A binder for this site on proline dehydrogenase from Penicillium had to cover a long, largely nonpolar helical face while accommodating the charged side chains along it and the exposed backbone of an adjoining loop. The starting design was a 70-residue minibinder that laid two helices against this surface. All structures and outcomes here were computed rather than measured, so every effect on binding is a prediction.

Target sequence: MANVFTHIWAFRIFCLSELKRFITHVSSHYQEQPILTGKLHMNYDDIQAQSIAFAKNISLSMAYLLQEEMRLFGPTSTLFPLRVAYQVYKSLGSGQQADIAYLEGIVDQLNQRGLKSARALVFDD

Starting binder sequence: SSADVAKELIARLQSHVEDAQAKMAETQKIGDENGEKKEIADIILMILAGYVDFAKSLIELLEDYVAEHS

Computed backbone of the complex, before any changes:
């Protein structure tokens, strides 16, 4: 079930990116610092921390997924979560280079397994 | 207003939820009618459900924001 959770985490990151855009837009145009309160406390820093946590969960799960044969979807099913995790790390600038290097190692393993387009699908804009 | 921007995001997230729920219904039907696809369909359903649950939670937070700023 690690494959299910990596996809759920990727979609959660996508939703969080929409909230980051909202907070940035409101901060710029209305001189407000929106804080979303409720079951989840969500200021910009909280959203960023959650995005990083989900990206790291994806990264850590990849070592496990690559050690097991992925019976139903095969290794191509890792490409979308890997791309989403890469985009989070890339957006943070310096300080995430170790995380990016880890993803590059995972993608190199996928390429060695026959996914020749894996590097382009994960890292290209 | 910031409430108007939040309402636009709510509408966009709700549209994504509705699309995902429609895909869940189609995926459920495929799995029910095709036993060889049932396992794959169940996995897709779990992924879509996780997406919908999280998106709905964000919509609720944004609705509270709108109420506070309207």
């Amino acid at each position: 079930m690690a494959n299910v959770f990596t996809h759920i985490w990727a979609f959660r990151i996508f939703c969080l990116s929409e909230l980051k855009r909202f907070i940035t837009h409101v901060s710029s145009h209305y001189q407000e610092q929106p804080i979303l309160t409720g079951k989840l406390h969500m200021n910009y820093d909280d959203i960023q921390a959650q995005s990083i946590a989900f990206a790291k969960n994806i990264s850590l799960s990849m070592a496990y997924l690559l050690q097991e044969e992925m019976r139903l979807f095969g290794p191509t099913s890792t490409l979308f979560p890997l791309r989403v995790a890469y985009q989070v790390y890339k957006s943070l600038g310096s300080g995430q280079q170790a995380d990016i290097a880890y993803l590059e190692g995972i993608v190199d393993q996928l390429n060695q397994r026959g996914l020749k387009s894996a590097r382009a699908l994960v890292f290209d804009d | 207003s910031s409430a108007d921007v939040a309402k636009e995001l709510i509408a966009r997230l709700q549209s994504h939820v509705e699309d995902a729920q429609a895909k869940m219904a189609e995926t459920q039907k495929i799995g029910d009618e095709n036993g060889e696809k049932k396992e794959i369909a169940d996995i897709i359903l779990m992924i879509l459900a996780g997406y919908v649950d999280f998106a709905k939670s964000l919509i609720e937070l944004l609705e509270d924001y709108v109420a506070e700023h309207s």

Each trial was compared with the parent sequence, meaning the best design up to that point. For L9Y, the first trial, the predicted binding verdict was favorable. In the binder's first helix, Leu9 had rested against target Glu18, Leu19 and Phe22, whereas tyrosine lay against Arg21 and Phe22. Binder Leu13, His16 and Leu58 also gained contacts with target Glu18, Phe14 and Leu16, respectively. A broad ring may have suited the flat arginine and phenylalanine side chains better than a branched aliphatic group did. The mutation was carried forward.

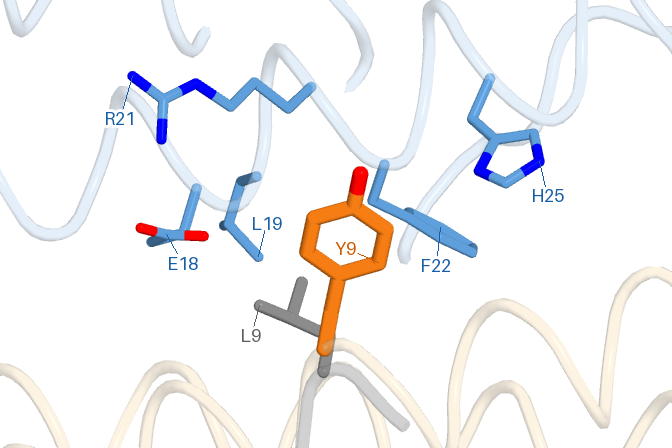
L9Y is shown with the old side chain in gray, the new one in orange, and target Glu18, Leu19, Arg21, Phe22 and His25 in blue. The close-ups each come from a single predicted structure, whose polar contacts are dashed; the discussion ignores those that don't recur across predictions.

With A6Y and R12N together, affinity for the target was expected to fall sharply. Binder Ala6 had sat against target Phe22, and binder Arg12 had formed a salt bridge with target Glu18, although it also lay near the like charge of target Arg21. The variant could not be placed reliably on the target. Crowding at position 6 and loss of the salt bridge were both plausible causes, and neither mutation was kept.

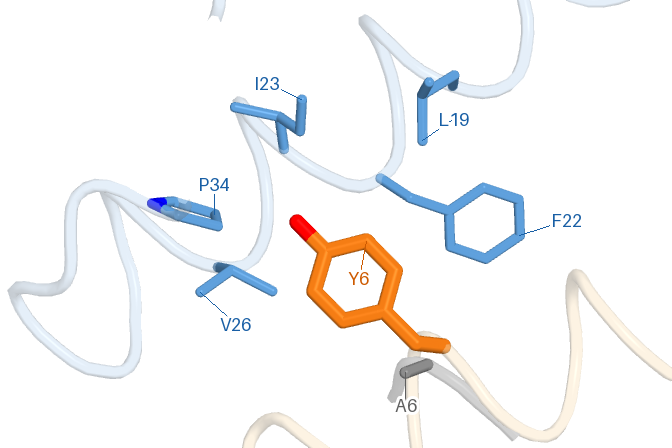
A6Y is shown with target Leu19, Phe22, Ile23, Val26 and Pro34.

The modelled effect of F54Y on binding was positive. In the binder's second helix, either ring lay against target Arg12, Cys15 and Leu16. Binder Tyr51 gained contact with target Phe14, while binder Glu39 lost a salt bridge to target Arg71 and binder Leu58 drew away from target Leu16. These mixed changes did not clearly explain the gain. Tyr54 entered the parent sequence.

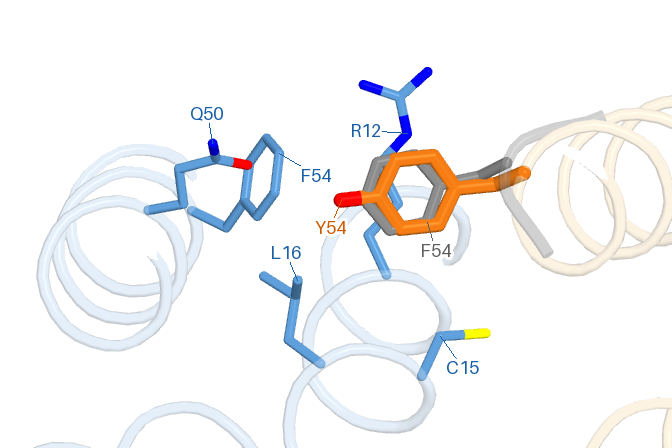
Binder mutation F54Y is shown with target Arg12, Cys15, Leu16 and Gln50.

The complex between the target and the variant carrying S2V and A6M was predicted to be far weaker than that of the parent sequence. Binder Ser2 had touched target Val26 and hydrogen-bonded to Glu32, with binder Ala6 against target Phe22. No dependable binding arrangement emerged after the change. Valine lacks serine's hydroxyl and methionine needs much more room than alanine, so either could have been responsible. Both were dropped.

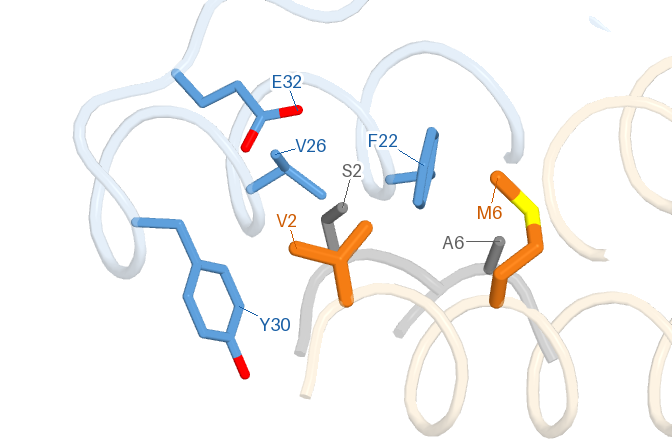
S2V and A6M are shown with target Phe22, Val26, Tyr30 and Glu32.

When Y65V was made, the parent sequence remained by far the better predicted binder. Near the end of the second helix, Tyr65 had covered target Phe22, Pro34 and Leu36 and hydrogen-bonded to Glu32. Valine only grazed Phe22 and Leu36, and binder Ser2 and Leu62 lost their contacts with target Val26 and Leu36, respectively. The short side chain apparently could not span the target's helix and loop as tyrosine had, and Tyr65 was retained.

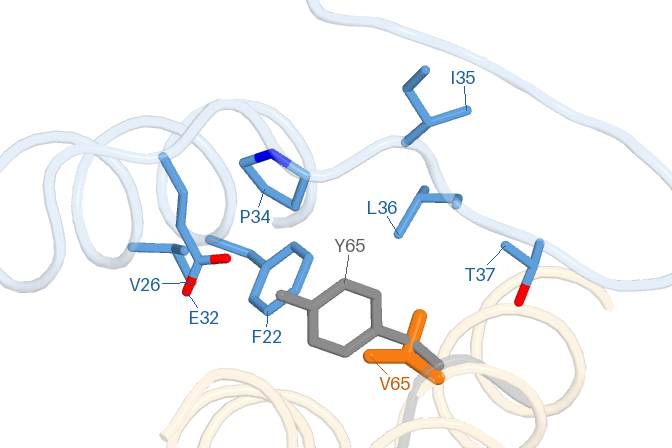
Y65V is shown with target Phe22, Glu32, Pro34, Leu36 and their neighbors.

For E8D, the computed binding verdict was neutral. Glu8, in the binder's first helix, had only brushed target His25, and the shorter aspartate made no lasting contact. There was probably little interaction to lose, and the parent sequence stayed as it was.

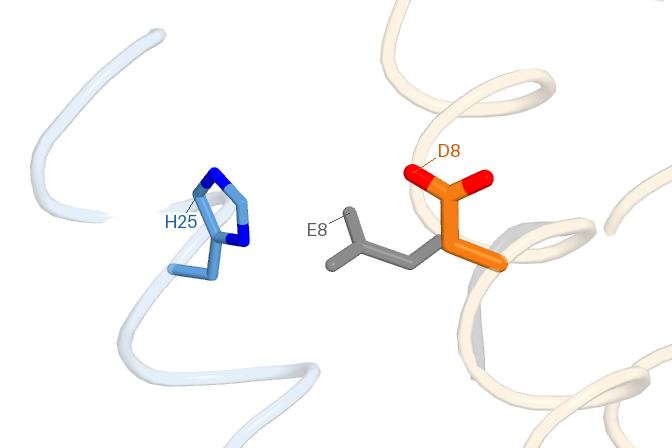
E8D is shown with target His25.

With the reversion Y9L, affinity was expected to decrease. Leucine kept the contact with target Phe22 but exchanged Arg21 for Glu18. Binder Leu13 lost target Glu18, and binder His16 and Tyr51 both lost target Phe14. This agreed with the first trial and suggested that tyrosine helped to seat other residues as well as itself. Tyr9 stayed.

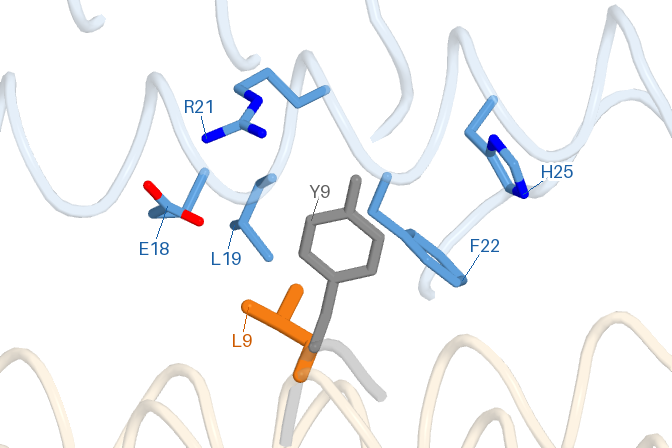
Y9L is shown with target Glu18, Leu19, Arg21, Phe22 and His25.

The combined effect of E8R, E39L, L58Y and L61P on predicted binding was negative. Binder positions 8 and 39 remained in marginal contact with target His25 and Leu72, respectively. Tyr58 kept leucine's contacts with target Cys15 and Leu19 and added Leu16, Leu40 and Met42, but binder Tyr54 lost Leu16. Pro61 rested on target Leu36, where leucine had skimmed a longer stretch of the loop. Proline may have disturbed the second helix, or Tyr58 may have crowded its neighbor, but the trial did not separate the causes. None of the mutations was kept.

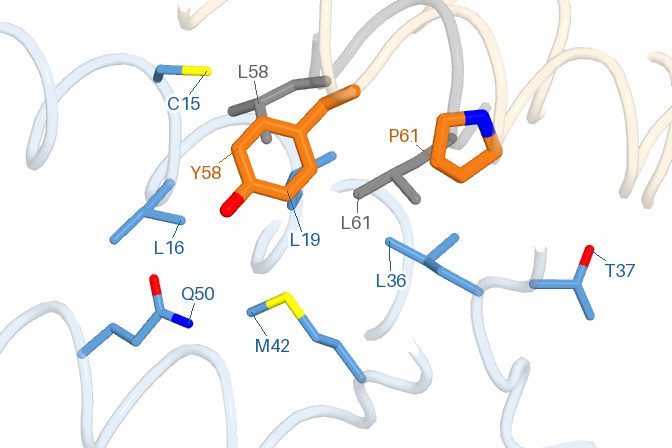
L58Y and L61P are shown with target Cys15, Leu16, Leu19, Leu36 and Met42.

The V5Y variant was predicted to bind the target much less tightly than the parent sequence did. Binder Val5 had fitted among target Phe22, His25 and Val26, and with tyrosine there the complex had no trustworthy geometry. The ring was probably too large for that space, and valine was retained.

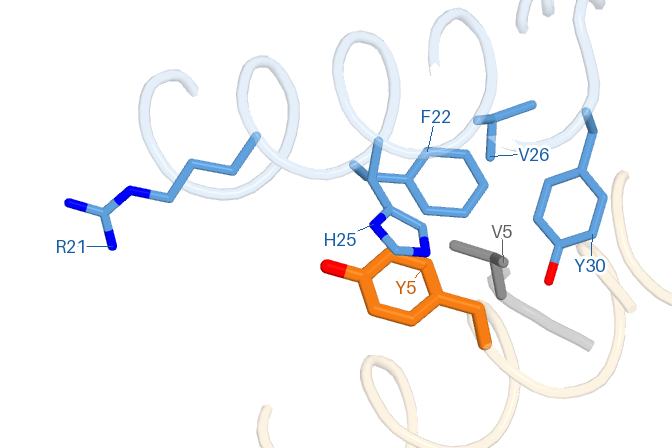
V5Y is shown with target Arg21, Phe22, His25, Val26 and Tyr30.

When I40L was introduced, the variant roughly matched the parent sequence in predicted binding. Early in the second helix, Ile40 had made glancing contact with target Leu72 and Phe73, while leucine settled more fully against Phe73. The two similarly sized nonpolar side chains seemed interchangeable at this edge of the site, and the mutation was not adopted.

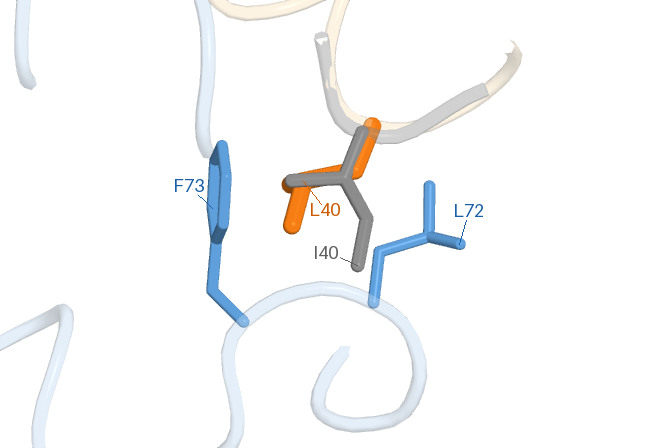
I40L is shown with target Leu72 and Phe73.

For Y9F with L58Y, the predicted binding verdict was strongly unfavorable. Binder Phe9 preserved the contacts with target Arg21 and Phe22, and Tyr58 added target Leu16 to Cys15 and Leu19. However, binder Tyr54 lost target Leu16 and binder Leu62 lost target Leu36. Tyr54 had lost the same contact in the earlier L58Y variant, which hinted that the two rings competed for space, although a cost from removing the hydroxyl at position 9 could not be excluded. Both mutations were discarded.

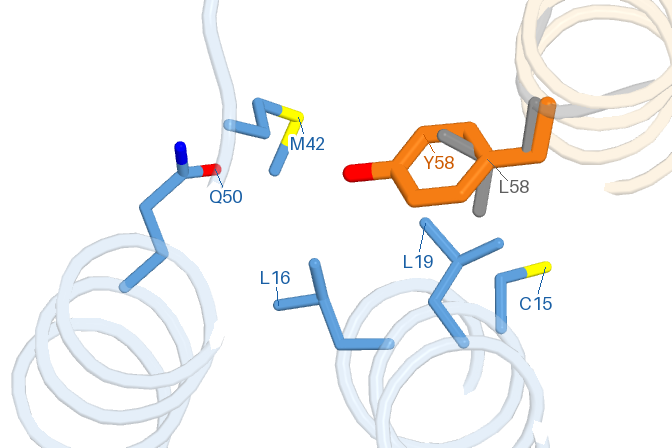
L58Y is shown with target Cys15, Leu16, Leu19, Met42 and Gln50.

With L13F and G50D, affinity was expected to increase. In the first helix, Phe13 kept leucine's contact with target Glu18 and also reached Cys15. In the second, Gly50 had had no stable partner, whereas aspartate lay against target Ile8 and formed a salt bridge with target Arg12. Binder Ile43 and Ile47 also gained contacts with target Val4 and Ile8, respectively. Wider nonpolar coverage and the new charge pair could each have helped, and the mutations were carried forward together.

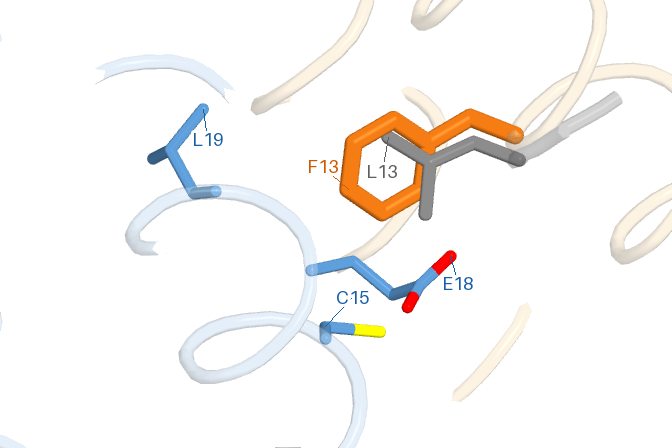
L13F is shown with target Cys15, Glu18 and Leu19.

The computed effect of the reversion Y54F was neutral. In this parent sequence, binder Tyr54 hydrogen-bonded to target Gln50. Phenylalanine gave up that bond but still covered target Arg12, Cys15 and Leu16. The ring therefore seemed to matter more than the hydroxyl, and tyrosine's earlier advantage may have depended on the surrounding sequence. The parent sequence was unchanged.

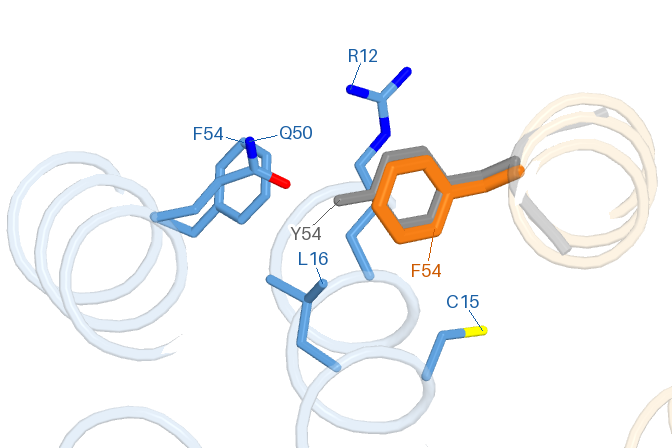
Binder mutation Y54F is shown with target Arg12, Cys15, Leu16 and Gln50.

The complex with the variant carrying I47F, Y54F, S57L and D64N was modelled as tighter than that of the parent sequence. All four mutations lay in the second helix. Phe47 retained contact with target His7, Ile8 and Phe11 but not Val4, and Phe54 again kept its ring contacts without the bond to target Gln50. Leu57 reached target Lys39 and Leu40, where serine had made no consistent contact. Asn64 hydrogen-bonded to the backbone of target Thr37, replacing aspartate's contact with Gly38.

Nearby, binder Glu60 gained a salt bridge to target Lys39 and binder Leu61 met target Met42, while binder Glu68 lost its hydrogen bond to Thr37. Closer engagement of the target's loop was a plausible explanation, although no single mutation could be credited and Y54F alone had been neutral. All four were carried forward.

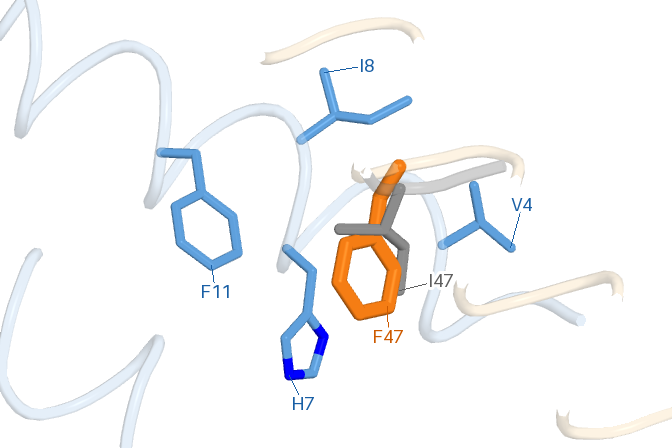
I47F is shown with target Val4, His7, Ile8 and Phe11.

When V5L and I43A were made together, the variant was predicted to bind about as well as the parent sequence. Leu5 met the same target residues as valine, namely Phe22, His25 and Val26, and binder Tyr9 gained a hydrogen bond to His25. Ala43 kept isoleucine's contact with target Phe73 but lost Val4. Position 5 apparently had room for a modestly larger aliphatic group, although opposing effects might have cancelled. Neither mutation was adopted.

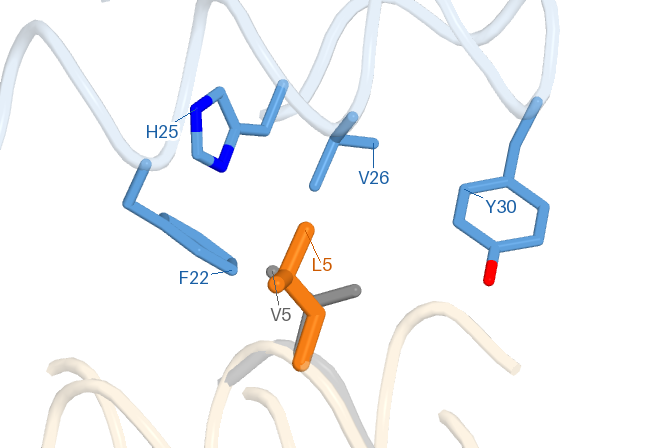
V5L is shown with target Phe22, His25, Val26 and Tyr30.

For Y9I with H69F, the modelled binding verdict was unfavorable. Binder Tyr9 had by then spanned target Glu18, Arg21 and Phe22, of which isoleucine reached only Phe22. Binder Val5 also lost target Val26, and binder His16 lost target Phe14. Position 69 scarcely met target Glu32 with either side chain. Loss of the ring at position 9 was the likelier cause, in keeping with Y9L, and both mutations were dropped.

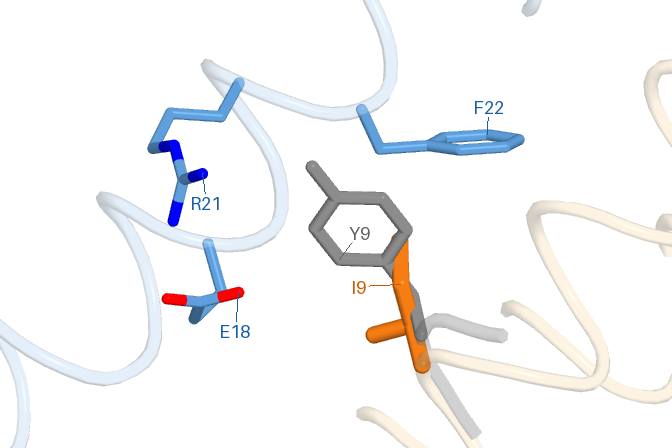
Y9I is shown with target Glu18, Arg21 and Phe22.

With I43A alone, affinity was expected to stay about level. Alanine again touched target Phe73 and gave up Val4, so that contact seemed to contribute little. The result also implied that V5L had been close to neutral in the earlier pair. The parent sequence kept Ile43.

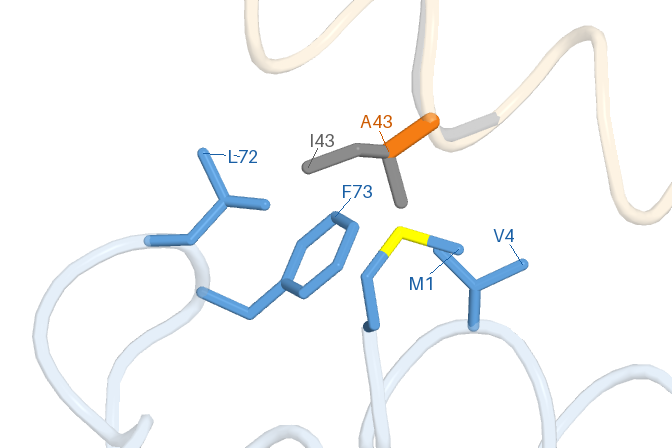
I43A is shown with target Met1, Val4, Leu72 and Phe73.

The predicted effect of I40V on binding was neutral. Both isoleucine and the smaller valine rested against target Phe73. Together with I40L, this suggested that the exact aliphatic shape mattered little here, and Ile40 remained.

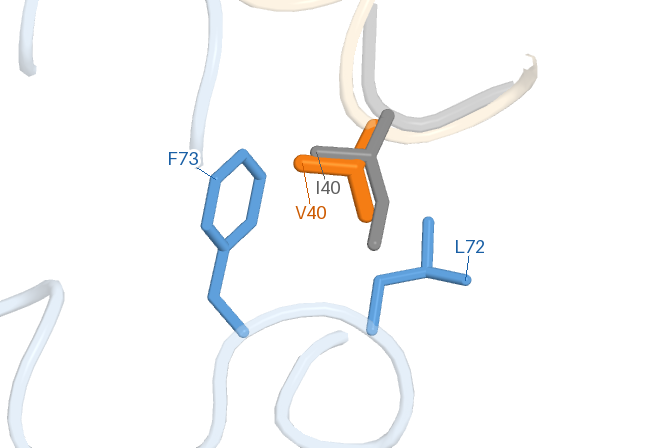
I40V is shown with target Leu72 and Phe73.

The variant carrying I40L, F54N, L58R and E60L was predicted to form a far weaker complex than the parent sequence did. Leu40 still met target Phe73. Asn54 only grazed target Arg12 and Cys15 and no longer reached Leu16, while Arg58 kept target Leu19 but lost Cys15. Leu60 could not preserve the salt bridge to target Lys39, and binder Leu57 lost its hold on target Lys39 and Leu40. Polar groups on a nonpolar patch and a loosened loop were both likely costs, whereas I40L alone had been neutral earlier. The set was rejected.

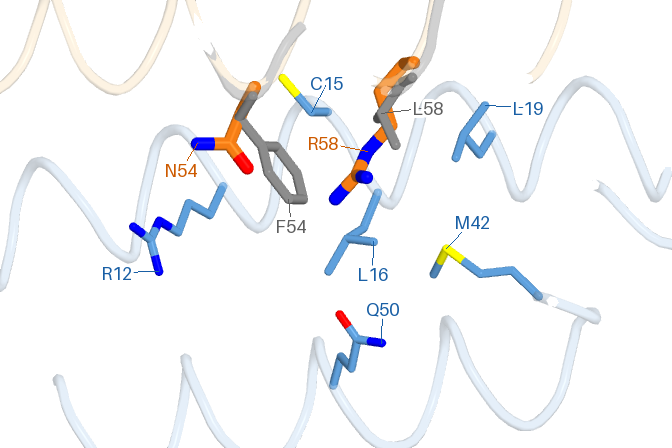
L58R and F54N are shown with target Arg12, Cys15, Leu16, Leu19, Met42 and Gln50.

The best design overall came from the trial of I47F, Y54F, S57L and D64N, and it was predicted to bind far better than the starting design, with a confidently modelled interface. It differed from the start by L9Y, L13F, I47F, G50D, S57L and D64N, position 54 having returned to phenylalanine.

Final binder sequence: SSADVAKEYIARFQSHVEDAQAKMAETQKIGDENGEKKEIADIILMFLADYVDFAKLLIELLENYVAEHS

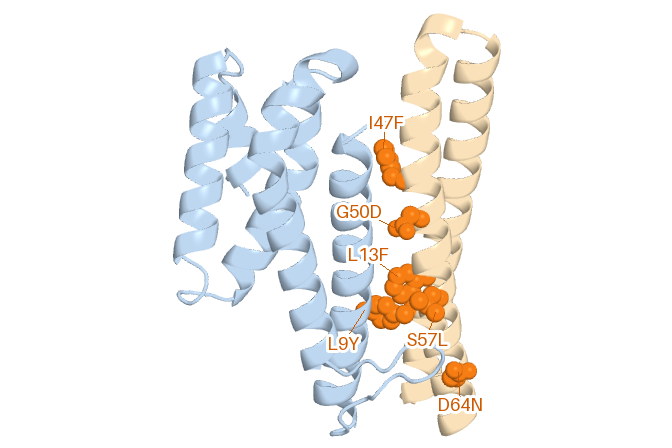
The whole final complex is shown with the target in pale blue, the binder in pale orange, and the side chains that differ from the start as orange spheres.

Taken together, the predictions favored a binder that surrounded target Phe22 with side chains of well-matched size. The clearest preferences were for tyrosine at binder position 9, beside target Arg21 and Phe22, and tyrosine at position 65, bridging to the loop and target Glu32. Valine or leucine suited position 5, and the better designs retained Ser2 and Ala6. Over target Cys15, Leu16 and Leu19, the predictions favored phenylalanine or tyrosine at binder position 54 and leucine at 58.

Other favored features were supported only in combination: binder Phe13 with an Asp50 that paired with target Arg12, and binder Phe47 with the loop-facing Leu57 and Asn64. The best design also paired binder Arg12 with target Glu18 and binder Glu60 with target Lys39. Binder positions 8, 40 and 43 tolerated the conservative or smaller replacements tried. The predictions disfavored aliphatic residues at position 9, valine at 65 and tyrosine at 5. On the less direct evidence of grouped mutations, they also argued against bulk at position 6, tyrosine or arginine at 58, asparagine at 54 and proline within the second helix.